Student: The target is an H-type lectin domain-containing protein from Blautia, with this sequence: MAEVAGKKIKELELVTTVSGKDDLLIDTTPDTGSPQTKRISVGKFKEEMNRELNSALGGFQILTGRVDITPNANTPTAKAVVFSREFASAPVVITCPASSAPGTAITGTSASDVTKSGCNIYLTRSGTTTSTVMWVAIGPAK

The starting design is a nanobody, numbered sequentially along its chain: QVQLVETGGGLVQPGGSLRLSCTASGFDFEKKQLTWYRQAPGKQRELVALIEAKSGKTNYTDSVRGRFTISRDNTKNMVYLQMNSLKPEDTAVYYCNVNAGSSWGQGTQVTVSS

Backbone model:
């Protein structure tokens, strides 16, 4: 790159969007020696920030979702869901009906056949009314 | 009785394509979510793709997204899996399923090797 002839940062053209291939200037301070100006790509900087976030969660990720199930009366009825991000291994999946009548018309929800990529969400209801089951998957990030 | 019959498997080289078919009977086909699973030796059976009944929306696991396409034909009670850009790790027995039922077919073997 041609040298920027002594311009202050405020004198540079302002951009409002970036891509992963764009560069950031970093003033580095090594353990020995003098500070040096270097660059890091926006993509690499985002990876560093994501690593810190994953570390704060203890290496776990949390996914949530909703699935509408039209059950057969009094019969456990399932739908498969695909996790939007794969886990490193099968997560724990917790289910809850989105309903004001738990334990009466809706007698149960559950998750089964849980793998790192998806699971089956179950609903049992006394009637055939389509019901939403909310779910949370918590497990190791890939 | 729910019956599922998978066909279309075979031996193929890496980068190749296969189209799996599943004939289904014994349930109200057009009202059910349909799925493809696969099971490699020594591994748990895993979901690969799904297609919703009403909306026709599809979804795929990360390992196959962009390479596999699930589709359904409600007039023939068939579900399909088009598999492109096949890799050795896609080697498995493939099963279709309906998630309201507990029945499994015999599956169809897909082997990807040079």
């Amino acid at each position: 790159m041609a040298e920027v002839a002594g311009k202050k940062i405020k004198e540079l053209e302002l951009v409002t969007t970036v891509s992963g291939k764009d560069d950031l200037l970093i003033d580095t301070t090594p353990d020995t020696g003098s500070p040096q100006t270097k660059r890091i790509s926006v993509g690499k900087f985002k990876e560093e920030m994501n690593r810190e976030l994953n570390s704060a969660l203890g290496g776990f990720q949390i996914l949530t979702g909703r699935v509408d199930i039209t059950p057969n009366a009094n019969t456990p009825t399932a739908k498969a869901v695909v996790f939007s991000r794969e886990f490193a291994s099968a997560p724990v999946v917790i289910t809850c009906p989105a309903s004001s009548a738990p334990g009466t018309a809706i007698t149960g929800t559950s998750a089964s056949d849980v793998t790192k990529s998806g699971c089956n969400i179950y609903l049992t209801r006394s009637g055939t009314t389509t019901s939403t089951v909310m779910w949370v998957a918590i497990g190791p990030a890939k | 009785q729910v019956q599922l019959v998978e066909t279309g498997g075979g031996l193929v080289q890496p980068g190749g394509s296969l189209r799996l078919s599943c004939t289904a009977s014994g349930f109200d086909f057009e009202k059910k979510q349909l799925t493809w699973y696969r099971q490699a030796p020594g591994k748990q059976r895993e979901l690969v793709a799904l297609i919703e009944a009403k909306s026709g929306k599809t979804n795929y696991t990360d390992s196959v997204r962009g390479r596999f396409t699930i589709s359904r034909d409600n007039t023939k009670n068939m579900v399909y899996l088009q598999m492109n850009s096949l890799k050795p790790e896609d080697t498995a027995v493939y099963y279709c399923n309906v998630n309201a039922g507990s029945s499994w077919g015999q599956g169809t073997q897909v082997t990807v090797s040079s």

How does it sit?

Tutor: The structures and binding effects here may be plausible, but all are computed, not measured. The binder's Q33, L47, L50, E52, N59 and N99 cover the target strand from A78 to V82. From the framework, Y37 hydrogen-bonds to target N120, while Q44 and T61 meet target T115 and S117. Binder D62 bonds to the backbone of target E86, despite their like charges.

Student: The first design has N to H at position 59 and N to Y at position 99. In CDR2, N59 touches target V82; in CDR3, N99 touches A78 and K79 and hydrogen-bonds to N120. What happens?

Tutor: Predicted affinity falls sharply, and no reliable pose emerges. The rings may be too bulky, but neither can be blamed separately.

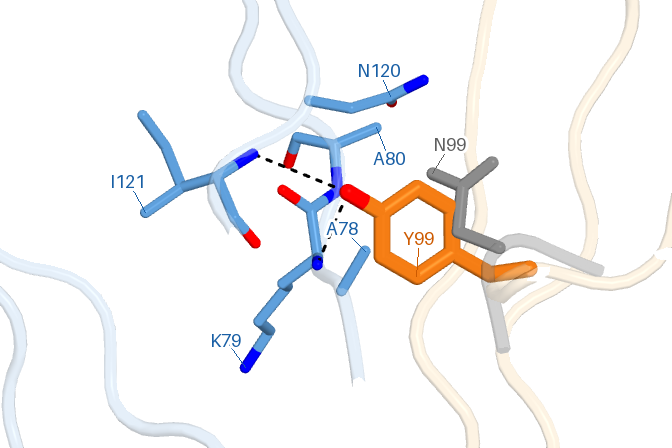
N to Y at position 99 near target A78, K79 and N120, with the old side chain gray, the new one orange and target residues blue. In every panel, a dashed line is a polar contact in that particular model; the text follows the consensus of the predictions, so the two can differ.

Student: Binder E52, in CDR2, forms a salt bridge with target K79. What about E to W at position 52?

Tutor: It is a far poorer predicted binder, with no dependable placement. Tryptophan removes the negative charge and adds bulk, and either could matter.

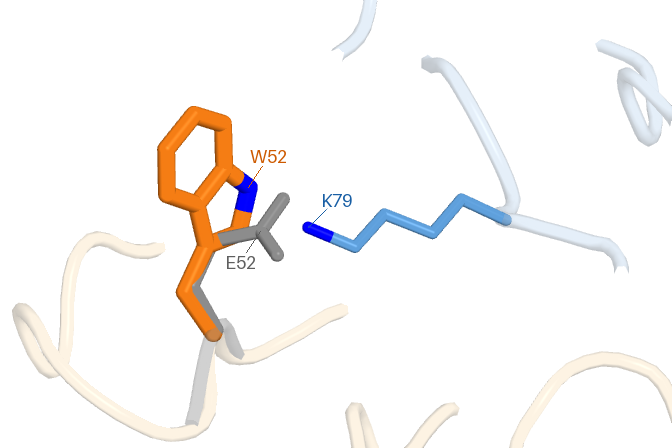
E to W at position 52, overlaid on the parent's pose beside target K79.

Student: Back at the asparagines facing target V82 and A78, K79 and N120, how do N to F at position 59 and N to F at position 99 fare?

Tutor: They underperform badly in silico, leaving the pose uncertain. Again, two rings may be more than these sites accommodate.

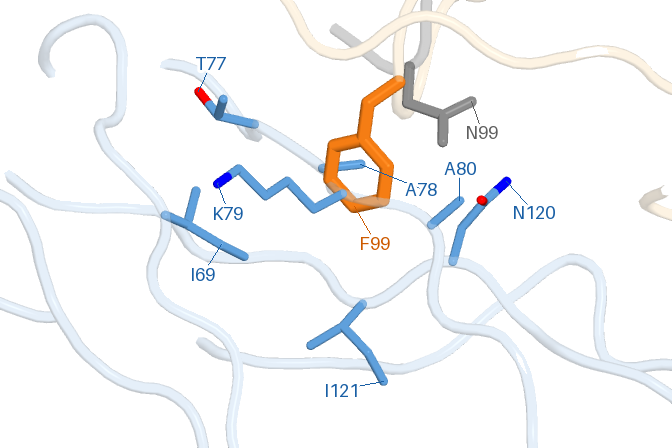
N to F at position 99, overlaid on the parent's pose near target A78, K79 and N120.

Student: Next are Q to A at position 33 and L to A at position 50. Q33, in CDR1, touches target K79 and A80 and bonds to A80's backbone; L50, in CDR2, covers A80 through V82.

Tutor: The modelled interaction gets much weaker, with no convincing pose. Shortening both probably strips away too much cover from the strand.

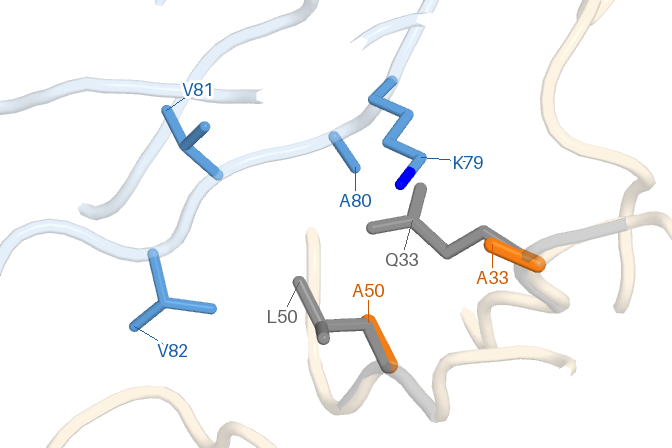
Q to A at position 33 and L to A at position 50, overlaid on the parent's pose along target K79 to V82.

Student: Binder T35, in CDR1, only grazes target A80. And T to V at position 35?

Tutor: Predicted affinity is essentially unchanged, so the parent stays. Valine rests against A80, but binder L47 loses that contact, perhaps an even trade.

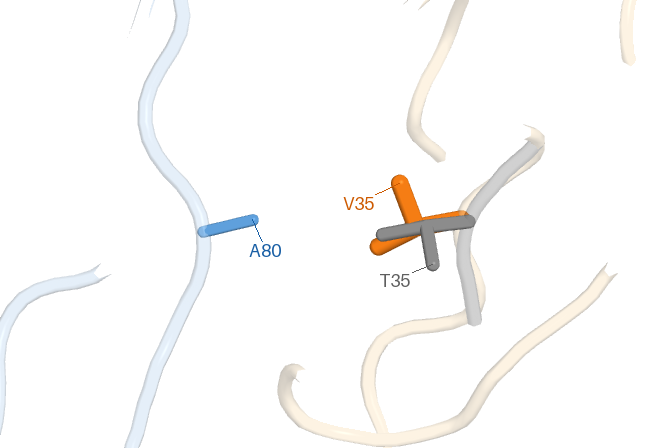
T to V at position 35 beside target A80.

Student: What about K to N at position 32 with N to D at position 59? K32, in CDR1, has no lasting target contact, and N59 touches V82.

Tutor: This is a poorer predicted binder. N32 makes no stable contact either, and D59 still touches V82, so the contacts leave the drop unexplained.

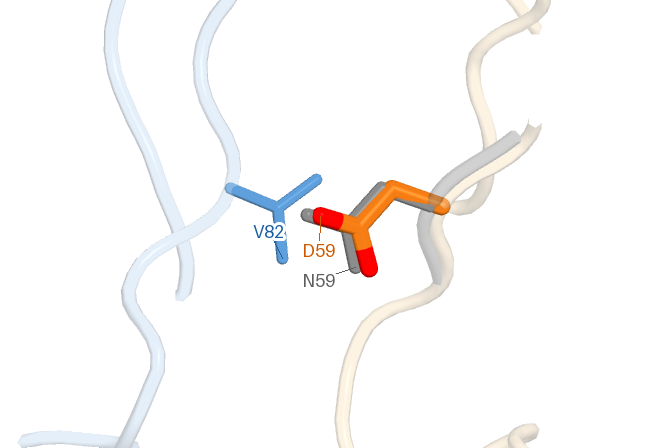
N to D at position 59 beside target V82.

Student: Suppose we take N to L at position 99 alone, replacing the side chain that touches target A78 and K79 and bonds to N120.

Tutor: It outperforms the parent in silico and takes its place. L99 nestles against target A78, A80 and N120, and its backbone hydrogen-bonds to A78's. Binder K32 now bonds to N72 and the T70 backbone, and Q44 to the V114 backbone. Leucine's nonpolar shape probably suits the small alanines and lets the loop settle against the strand.

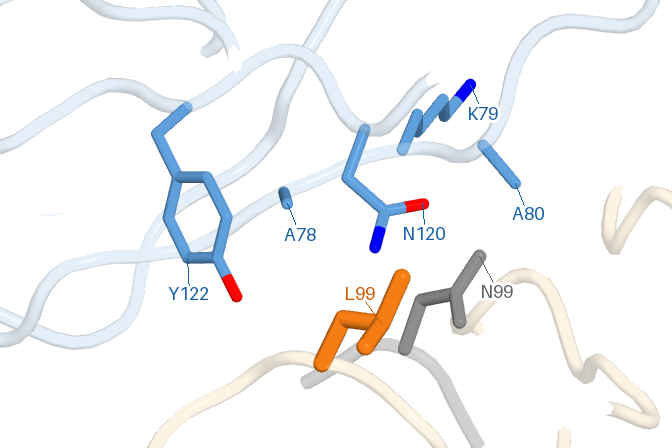
N to L at position 99 among target A78, A80 and N120.

Student: With L99 against target A78, A80 and N120, what does L to W at position 99 do?

Tutor: Predicted affinity falls. Tryptophan keeps the backbone bond, reaches target Y122 and hydrogen-bonds to N120, but loses A80. The additions apparently cannot replace leucine's fit.

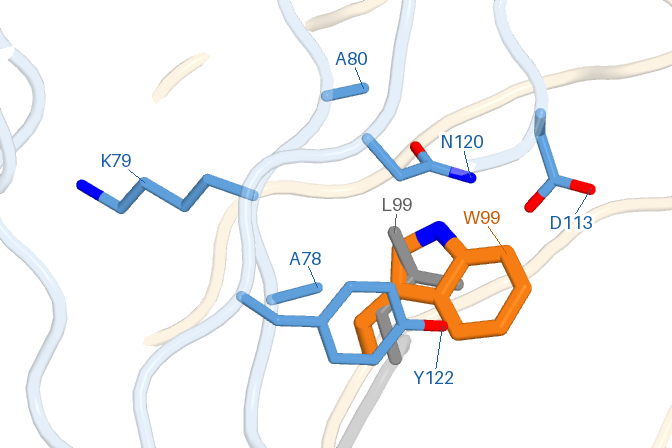
L to W at position 99 near target A78, A80, N120 and Y122.

Student: And L to F at position 99, replacing that same leucine?

Tutor: The modelled interaction gets weaker. Phenylalanine touches target A78 and N120 but loses A80 and the backbone bond, and binder K32 loses both its bonds. A flat ring seems to seat less well here.

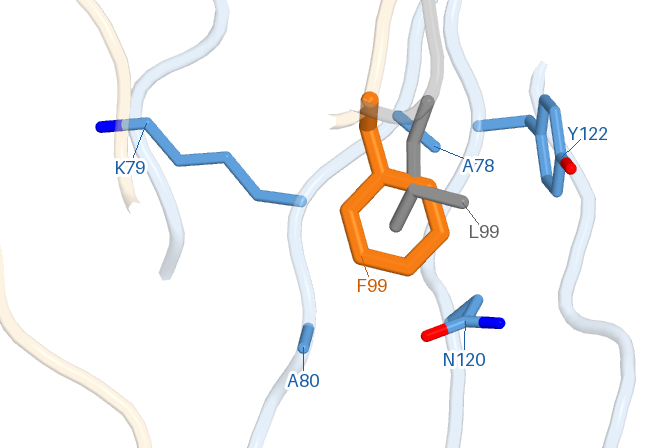
L to F at position 99 near target A78, A80 and N120.

Student: Now Q to Y at position 33 and L to A at position 34. Q33 holds target K79 and A80, while L34 has no regular target contact.

Tutor: This underperforms severely in silico and finds no trustworthy pose. Tyrosine may disrupt the bond to A80, or alanine may hollow out the nanobody's core.

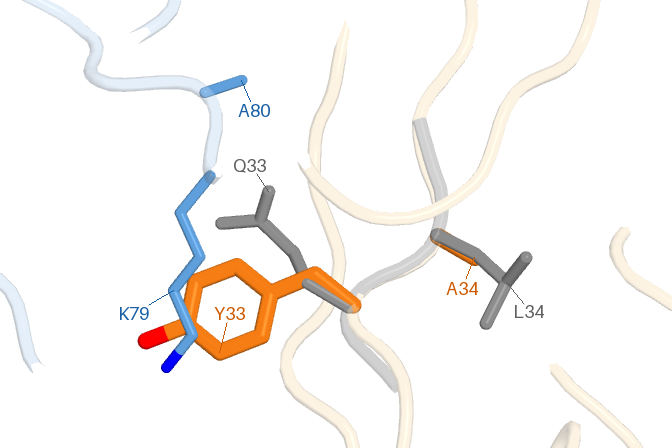
Q to Y at position 33 and L to A at position 34, overlaid on the parent's pose near target K79 and A80.

Student: Consider K to R at position 32 and A to L at position 100. K32 bonds to target T70 and N72; A100, in CDR3, just brushes N72 and T75 through T77.

Tutor: Predicted affinity rises, making this the parent. R32 keeps both bonds, and L100 leans on N72 and T77. Binder L99 adds target K79, and G101 forms a backbone bond with P76. Arginine's broader hydrogen-bonding group or leucine's extra surface could be responsible.

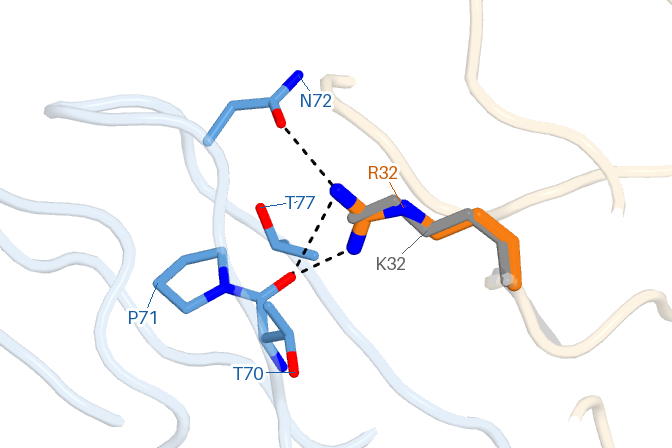
K to R at position 32 beside target T70 and N72.

Student: L99 now touches target A78 through A80 and N120, with its backbone bonded to A78. How about L to I at position 99?

Tutor: It is a much poorer predicted binder. Isoleucine touches the same residues, and binder L47 gains V82, but the backbone bonds to A78 and P76 disappear. Branching next to the backbone may hinder pairing with the strand.

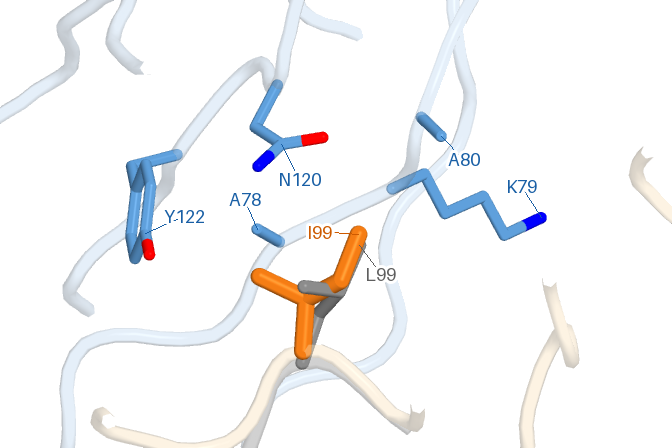
L to I at position 99 near target A78, K79, A80 and N120.

Student: What of R to F at position 32 with G to R at position 101? R32 bonds to target T70 and N72, and G101 to P76.

Tutor: The modelled interaction weakens greatly. F32 only skims N72 and T77, R101 hardly reaches Y122, and binder L100 loses T77. Phenylalanine cannot supply arginine's hydrogen bonds, a likely cost, though replacing flexible glycine may also hurt.

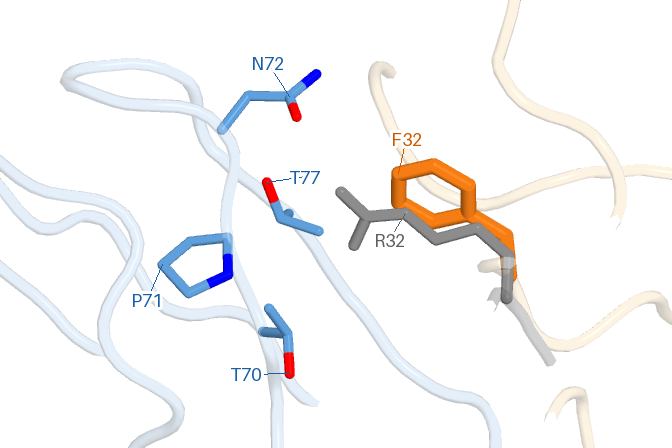
R to F at position 32 near target T70, N72 and T77.

Student: L100 lies against target N72 and T77. What if we revert it, with L to A at position 100?

Tutor: It performs about the same in silico, and the parent is kept. A100 bonds to N72 through its backbone, while the bond from G101 to P76 goes. Both that bond and the leucine look dispensable, suggesting that R32 supplied most of the earlier gain.

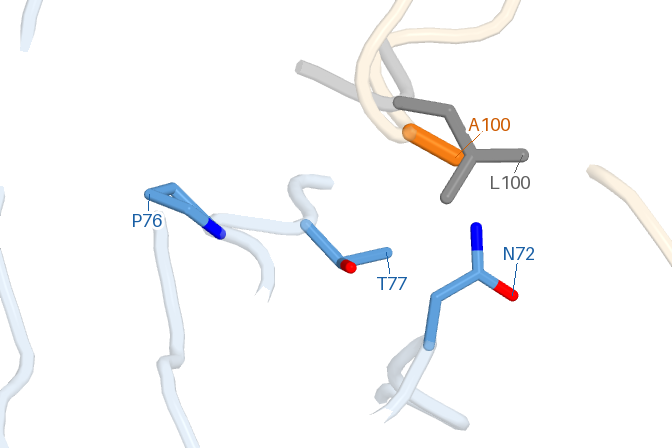
L to A at position 100 near target N72, P76 and T77.

Student: Then R to G at position 32, where arginine bonds to target T70 and N72?

Tutor: Predicted affinity falls steeply. Glycine makes no lasting contact, and binder L50 loses target V81. This supports arginine as an anchor, although glycine could also loosen CDR1.

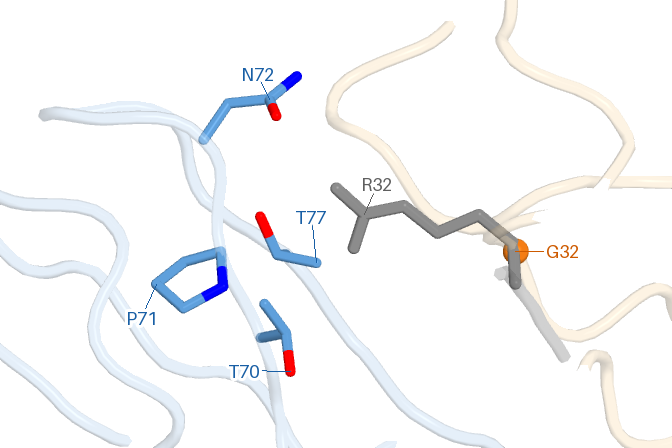
R to G at position 32 near target T70 and N72.

Student: Take L to K at position 99 and G to E at position 101. L99 spans target A78 to A80 and N120, and G101 bonds to P76.

Tutor: The pair underperforms by a wide margin in silico. K99 retains only A78, including the backbone bond, and E101 finds no steady partner. Binder Q44 loses its V114 bond, and L100 loses T77. Charge may suit this patch poorly, but the two effects cannot be separated.

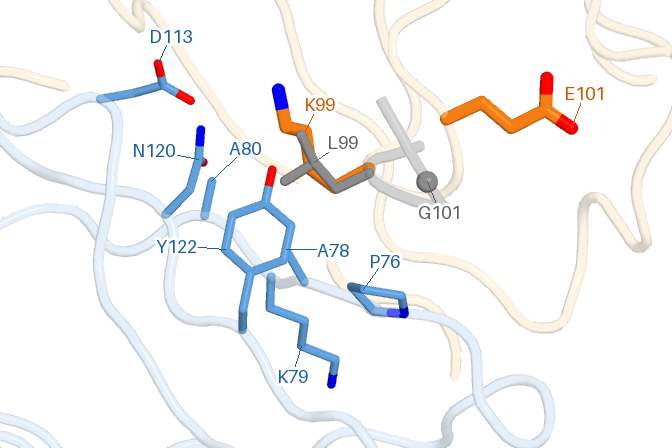
L to K at position 99 and G to E at position 101 near target P76, A78, A80 and N120.

Student: How do Q to W at position 33 and L to F at position 99 fare? Both old residues touch target K79 and A80, and L99 also meets A78 and N120.

Tutor: The result is a far poorer predicted binder with no credible pose. F99 was already unfavorable in an earlier parent, and tryptophan may add crowding.

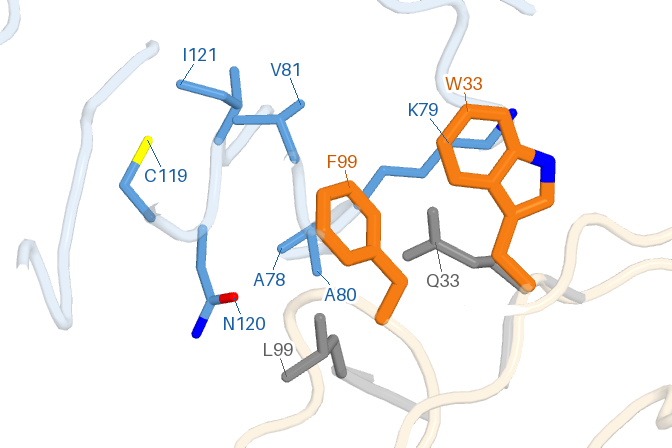
Q to W at position 33 and L to F at position 99, overlaid on the parent's pose near target A78, K79, A80 and N120.

Student: Which design is best overall?

Tutor: The one carrying N to L at position 99, K to R at position 32 and A to L at position 100. It is a far better predicted binder than the start, with a confidently modelled interface. Its sequence is: QVQLVETGGGLVQPGGSLRLSCTASGFDFEKRQLTWYRQAPGKQRELVALIEAKSGKTNYTDSVRGRFTISRDNTKNMVYLQMNSLKPEDTAVYYCNVLLGSSWGQGTQVTVSS

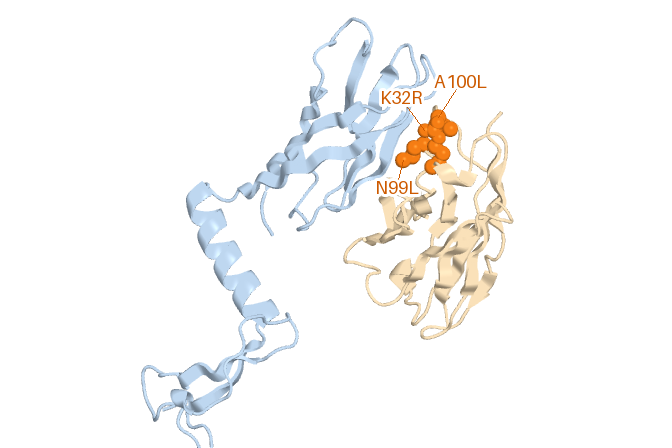
The final complex, with the target pale blue, the binder pale orange and side chains that differ from the start as orange spheres.

Student: So what does this target want from a binder?

Tutor: The predictions favor leucine at binder position 99, covering target A78 to A80 and N120 while pairing with A78's backbone. At 32 they favor a long hydrogen-bond donor, particularly arginine, reaching target T70 and N72. They also favor keeping E52 opposite target K79, and Q33 and L50 along the strand, though those two were only changed alongside other residues, as were N59 and G101. Position 35 tolerates threonine or valine, and 100 alanine or leucine. They disfavor rings or isoleucine at 99, glycine at 32, tryptophan at 52, and paired charges at 99 and 101.